# Substitutions in a minibinder against a gas vesicle protein

The starting design was a 65-residue minibinder that laid two helices against its target, a gas vesicle protein. All structures and effects on binding were computed, and none was measured.

Target sequence: MRSTRVFDLASGLAAATGAEARISRLPDGGYRVEAELSGDPATHDHRAVLDLLGRADRYGHRYRARTHTVWAEFDPPQEPS

Starting binder: SEAEKLIVLLSYLKGVIDELKEMYEEAKAKGEDEAEVYKKMAEQYERDFEKVSKKLEEVLEEEAQ

Here is the predicted structure of the unmutated complex.
Amino acid sequence: MRSTRVFDLASGLAAATGAEARISRLPDGGYRVEAELSGDPATHDHRAVLDLLGRADRYGHRYRARTHTVWAEFDPPQEPS
Amino acid sequence: SEAEKLIVLLSYLKGVIDELKEMYEEAKAKGEDEAEVYKKMAEQYERDFEKVSKKLEEVLEEEAQ
Repeated sequence: MRSTRVFDLASGLAAATGAEARISRLPDGGYRVEAELSGDPATHDHRAVLDLLGRADRYGHRYRARTHTVWAEFDPPQEPS
Repeated sequence: SEAEKLIVLLSYLKGVIDELKEMYEEAKAKGEDEAEVYKKMAEQYERDFEKVSKKLEEVLEEEAQ
């Protein structure tokens, strides 16, 4: 259940954009979710994207040529012992 | 920081709004009915931009104490 935040955000981004979201593991044990928003910006639910990004520990976006990528990162849920 | 997170959201919204306004101008020049859709969407996101801007102002005032 600790990865529920990651899966919820990835699922939400896919729904808001119609694109697949990628989940990858960070070197520190955290997670990164990325989605590429391509095509007409009018077809994306950007308010939903903002709401979802706000749930992450870190987030940002990248605008390159005709590609707009959003990303979100989550710190590892593990506690050191 | 909270301020840095809010600045990212404003940057995202500005990009979206700017692109929708460009699409509006292109569609308007061609006489296409969808121009009004782009305009309305840009206005909706401008309202979201204002809400986030107000939140950022509040956070910056708290950090400046």

Binder helix 1 supplied most of the interface. Its K5, V8, L9 and S11 lay along the target strand bearing Y59, G60 and H61, while its Y12 reached between that strand and the target helix bearing H46 and L50. Further along, binder E19, L20 and M23 gathered around target P41. From helix 2, Y38, M41, Y45 and D48 met target D40, A42, H46 and R47.

## 1. L13→Y

L13→Y in helix 1 left predicted affinity about the same. Both side chains rested against target L50, and the larger tyrosine found no additional partner for its ring or hydroxyl. The starting design remained the current lead.

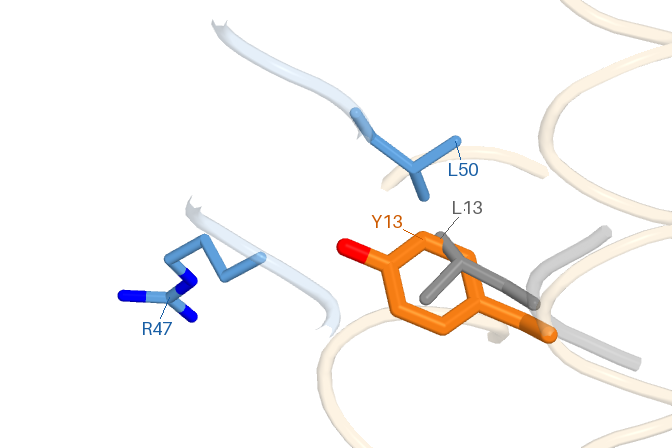
L13→Y, with the old side chain in gray, the new one in orange and target R47 and L50 in blue. Dashes in these pictures mark polar contacts in a single prediction; the text counts only contacts that most of the models share.

## 2. D48→L

D48→L in helix 2 lowered predicted affinity and was dropped. The aspartate had formed a salt bridge with target R47, and the variant could not be placed reliably. Leucine cannot pair with arginine's positive charge, which probably contributed.

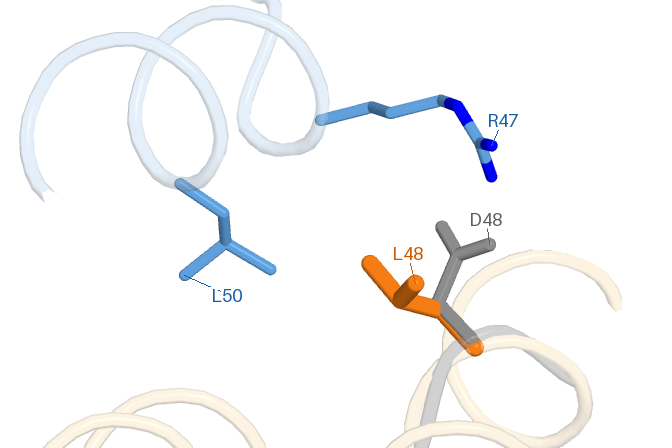
D48→L overlaid on the earlier pose, with target R47 and L50.

## 3. G15→S

With G15→S in helix 1, the design was predicted to bind much better and became the current lead. Glycine had made no consistent contact, whereas serine sat against target Y63, and binder E26 gained a salt bridge to target R66. Serine may have filled a small gap or steadied the helix, since glycine leaves a backbone unusually flexible.

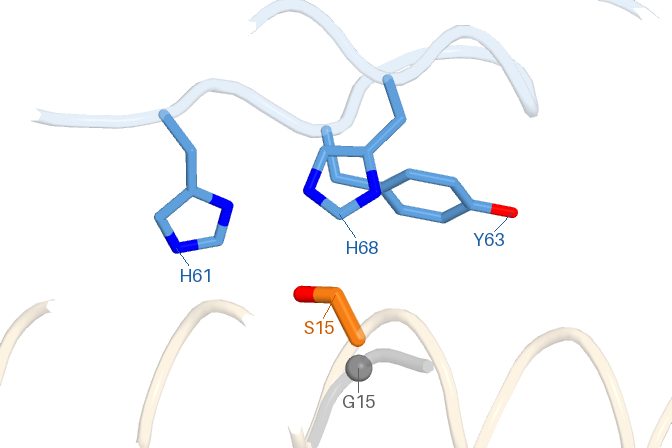
G15→S with target H61, Y63 and H68.

## 4. V8→I

V8→I in helix 1 made little difference to predicted affinity and was not kept. Valine had touched target Y59 and G60, while isoleucine, one carbon larger, touched only Y59. Binder S15 also lost its contact with target Y63, and binder E22 a salt bridge with target R66. The contacts did not explain why these losses cost so little.

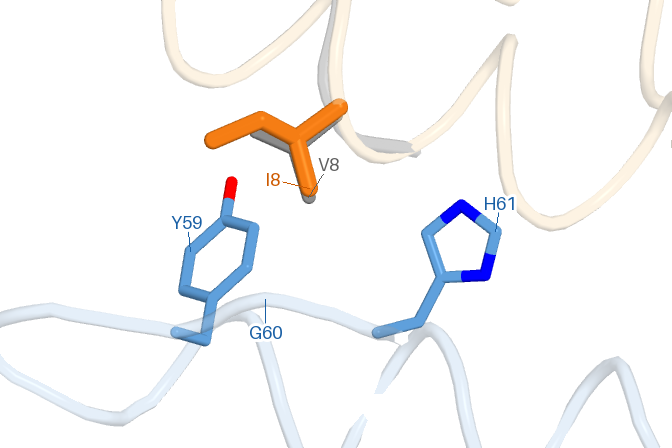
V8→I with target Y59, G60 and H61.

## 5. Y45→F

Predicted affinity was much lower after Y45→F in helix 2, and the substitution was discarded. Tyrosine had leaned on target H46 and hydrogen-bonded to its backbone. Phenylalanine lacks only the hydroxyl, yet no dependable binding arrangement emerged, suggesting that this bond helped anchor helix 2.

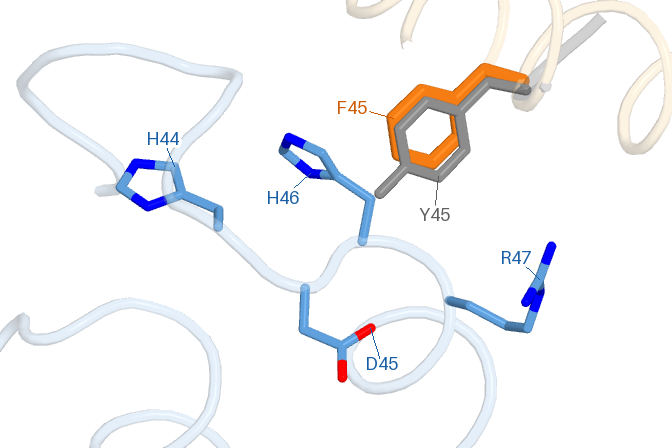
Y45→F overlaid on the earlier pose, with target H44, D45, H46 and R47.

## 6. Y12→W + E19→V

The helix 1 pair Y12→W + E19→V was predicted to bind much worse and was not kept. Binder Y12 had nestled among target L37, H46, V49, L50, H61, H68 and V70, hydrogen-bonding to H46 and, through its own backbone, to H61. Binder E19 had lain against target P41 and Y63. The variant's placement was uncertain. Tryptophan may have crowded the pocket, but this trial could not separate the two substitutions.

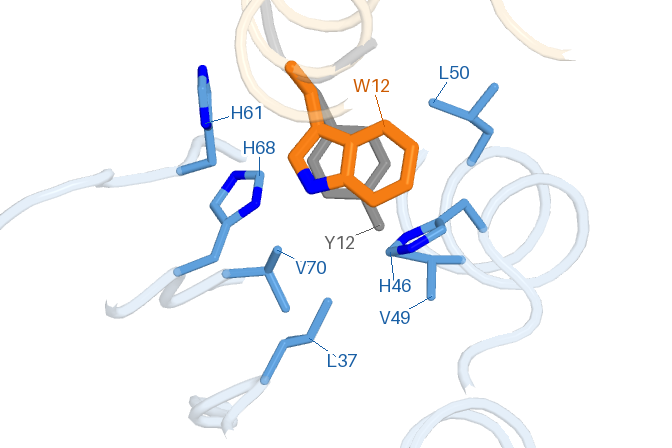
Y12→W overlaid on the earlier pose, with target L37, H46, V49, L50, H61, H68 and V70.

## 7. L9→A

L9→A in helix 1 gave higher predicted affinity and joined G15→S in the current lead. Leucine had touched target L50 and Y59, and alanine retained the L50 contact. Meanwhile, binder K5 gained hydrogen bonds to the backbone of target G54 and A56. Removing bulk plausibly let this end of the helix settle more favorably.

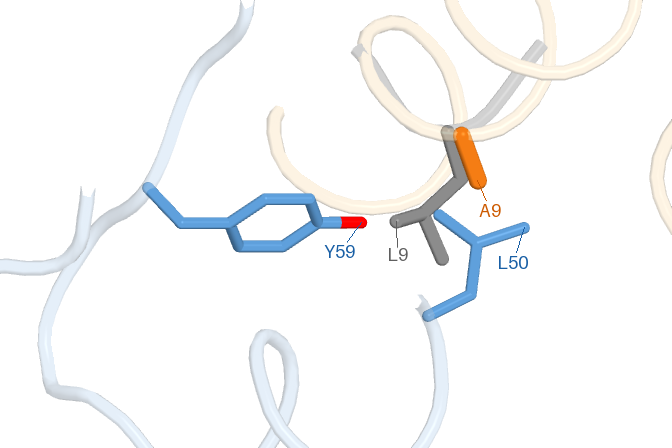
L9→A with target L50 and Y59.

## 8. S15→A

S15→A in helix 1 sharply lowered predicted affinity, so serine stayed. Serine had rested on target Y63, whereas the alanine variant had no well-defined position on the target. Alanine favors helices, so helix stability alone seemed an unlikely source of serine's advantage. The hydroxyl apparently mattered, although no hydrogen bond to the target accounted for it.

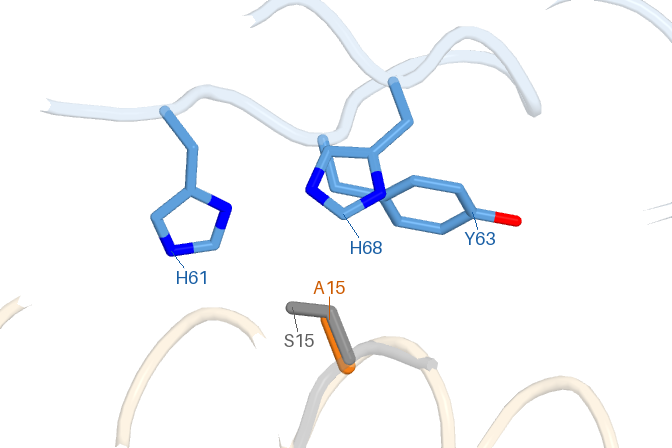
S15→A overlaid on the earlier pose, with target H61, Y63 and H68.

## 9. Y12→F + Y38→R

The variant carrying Y12→F + Y38→R was predicted to bind much worse and was set aside. It docked differently. In helix 1, F12 touched only target H61 and H68, without the tyrosine's hydrogen bonds. In helix 2, Y38 had hydrogen-bonded to target D40 and touched A42, whereas R38 formed a salt bridge with target D51. Either substitution could have driven the rearrangement.

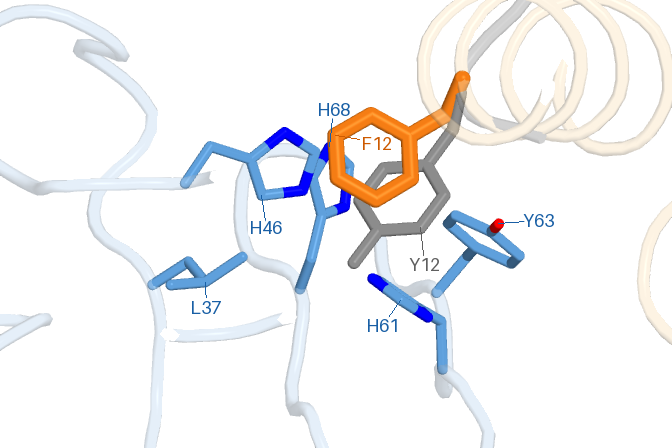
Y12→F with target L37, H46, H61, Y63 and H68, the old binder overlaid on the new pose.

## 10. Y12→H

Y12→H gave much lower predicted affinity, leaving the current lead unchanged. The binder again shifted. Histidine touched target H61, Y63 and H68 and hydrogen-bonded to Y63, but gave up the tyrosine's contacts with target H46, V49, L50 and V70. Its smaller, more polar ring probably suited the pocket's hydrophobic side poorly.

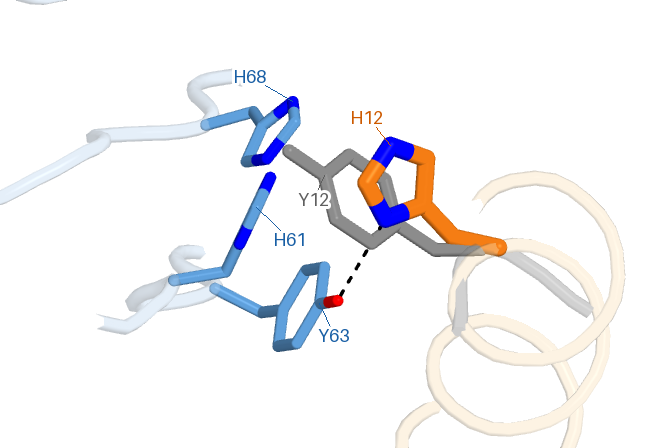
Y12→H with target H61, Y63 and H68, the old binder overlaid on the new pose.

## 11. V8→I + M41→K

Predicted affinity was higher with V8→I + M41→K, and both substitutions entered the current lead. In helix 1, I8 kept the contact with target Y59 and lost that with G60. In helix 2, K41 lay against target A42 as methionine had. V8→I had been neutral in an earlier background, which hinted at a role for lysine, perhaps through attraction to nearby target D40. However, no such salt bridge appeared, and M41→K was not tested alone.

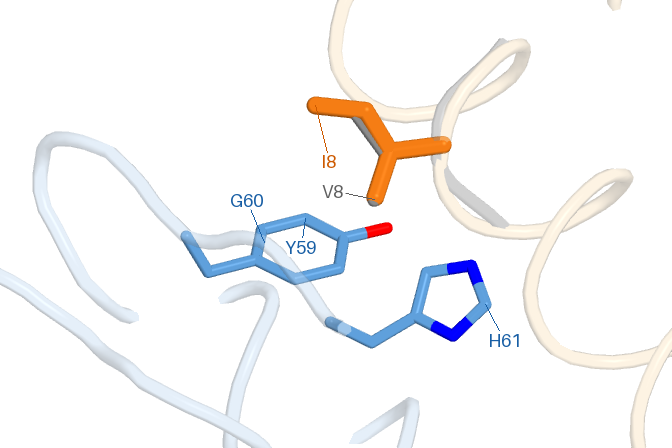
V8→I beside target Y59, G60 and H61.

## 12. Y12→N

With Y12→N, the binder was predicted to bind much worse, and tyrosine was retained. No reliable docking was found. Asparagine can form hydrogen bonds, but it was probably too short and polar to replace a ring that lay against target L37, V49, L50 and V70.

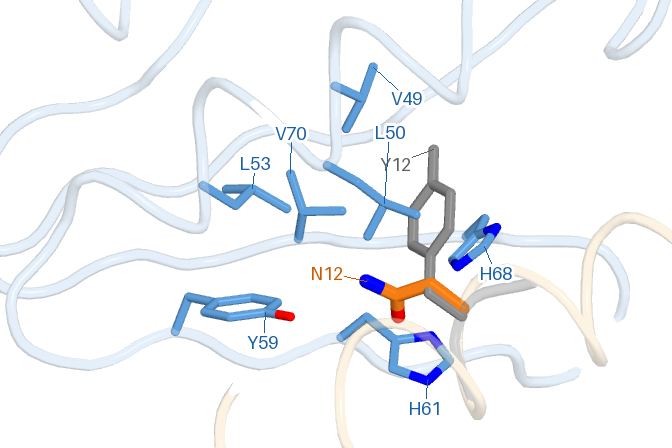
Y12→N overlaid on the earlier pose, with target V49, L50, L53, Y59, H61, H68 and V70.

## 13. E19→T

E19→T in helix 1 lowered predicted affinity and was not carried forward. Threonine preserved the hydrogen bond to target Y63 but lost glutamate's packing against target P41 and Y63. The length of the side chain therefore seemed to matter, beyond its ability to hydrogen-bond.

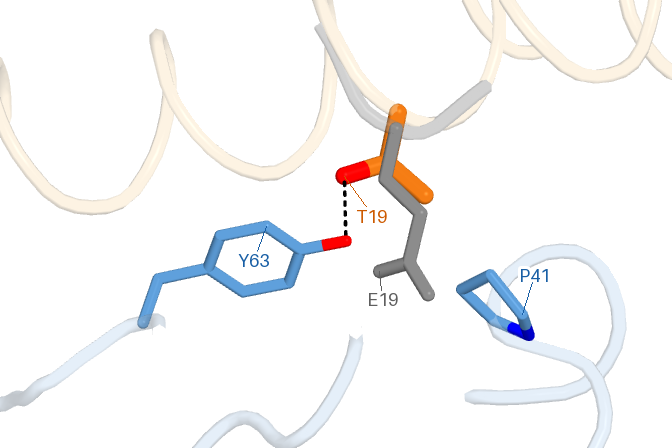
E19→T with target P41 and Y63.

## 14. Y12→W

On its own, Y12→W gave much lower predicted affinity and was rejected. Where tyrosine had filled the pocket and bonded to target H46, tryptophan left the binder without a convincing placement. Its larger ring system, which lacks the hydroxyl, probably fitted poorly. This substitution could thus have sufficed for the loss in trial 6, while the effect of E19→V remained unknown.

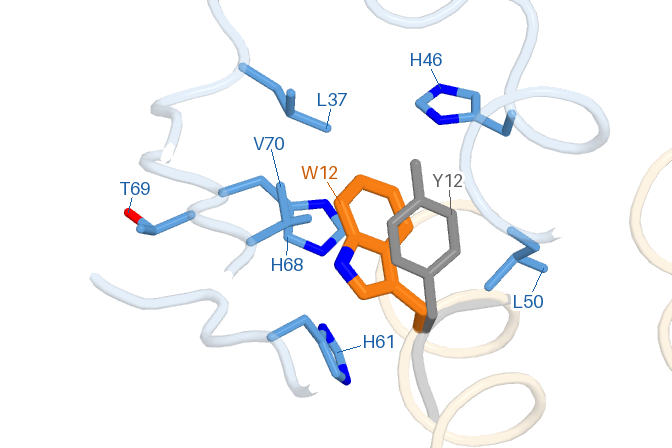
Y12→W overlaid on the earlier pose, with target L37, H46, L50, H61, H68, T69 and V70.

## 15. K5→T

After K5→T in helix 1, the design was predicted to bind much worse, so lysine stayed. Lysine had reached the backbone of target G54 and A56, lain against target Y59 and bonded to it through its own backbone. Threonine made no lasting contact. Binder A9 also lost a backbone hydrogen bond to target Y59, and binder Y12 lost contact with target V49 and H68. The long lysine appeared to tether this end of the helix and help seat the residues beyond it.

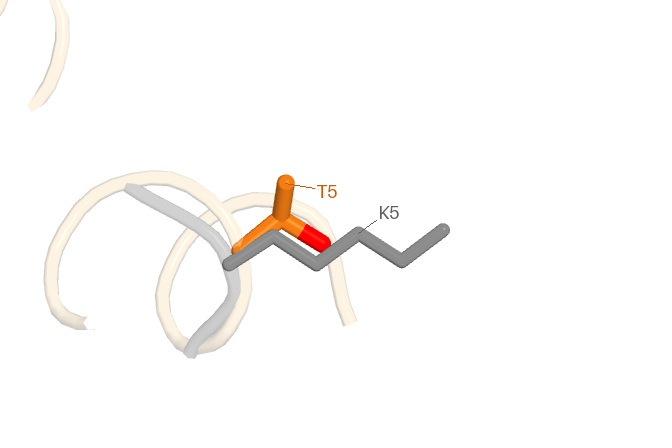
K5→T, with the old binder overlaid on the new pose and no target residue near enough to draw.

## 16. A9→S + D48→E

A9→S + D48→E resulted in lower predicted affinity, and neither substitution was kept. In helix 1, S9 still touched target L50 but lacked alanine's backbone hydrogen bond to target Y59, and binder K5 lost its bond to target A56. In helix 2, E48 only grazed target R47, despite having the same charge as the aspartate that had formed a salt bridge there. Either site could have caused the decline.

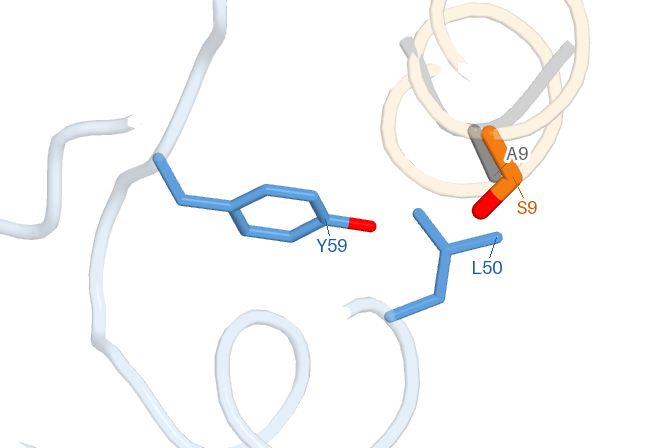
A9→S with target L50 and Y59.

## The resulting design

The best design carried V8→I + L9→A + G15→S + M41→K. It was predicted to bind much better than the starting design, and its interface was modelled with confidence.

Final binder: SEAEKLIIALSYLKSVIDELKEMYEEAKAKGEDEAEVYKKKAEQYERDFEKVSKKLEEVLEEEAQ

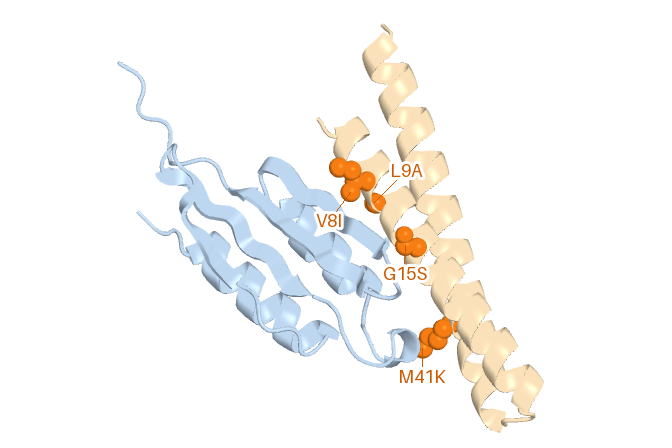
The whole final complex, with the target in pale blue, the binder in pale orange and side chains that differ from the start as orange spheres.

## What this target wants from a binder

The predictions favored tyrosine at binder position 12, with its ring in the target's pocket of histidines and aliphatic residues and a hydrogen bond to target H46. They also favored a long hydrogen-bond donor at binder 5 to reach the backbone of target G54 and A56, serine at binder 15 against target Y63, and tyrosine at binder 45 to bond to the backbone around target H46.

In supporting roles, the binder fared best with a small alanine at 9 beside target L50, a long glutamate at 19 across target P41 and Y63, and aspartate at 48 opposite target R47. Binder position 8 tolerated valine or isoleucine, and 13 leucine or tyrosine. Lysine at 41 was favored in combination with isoleucine at 8.

The predictions argued against replacing binder Y12 with larger or smaller side chains, removing the hydroxyl of S15 or Y45, shortening K5 or E19, and making D48 hydrophobic.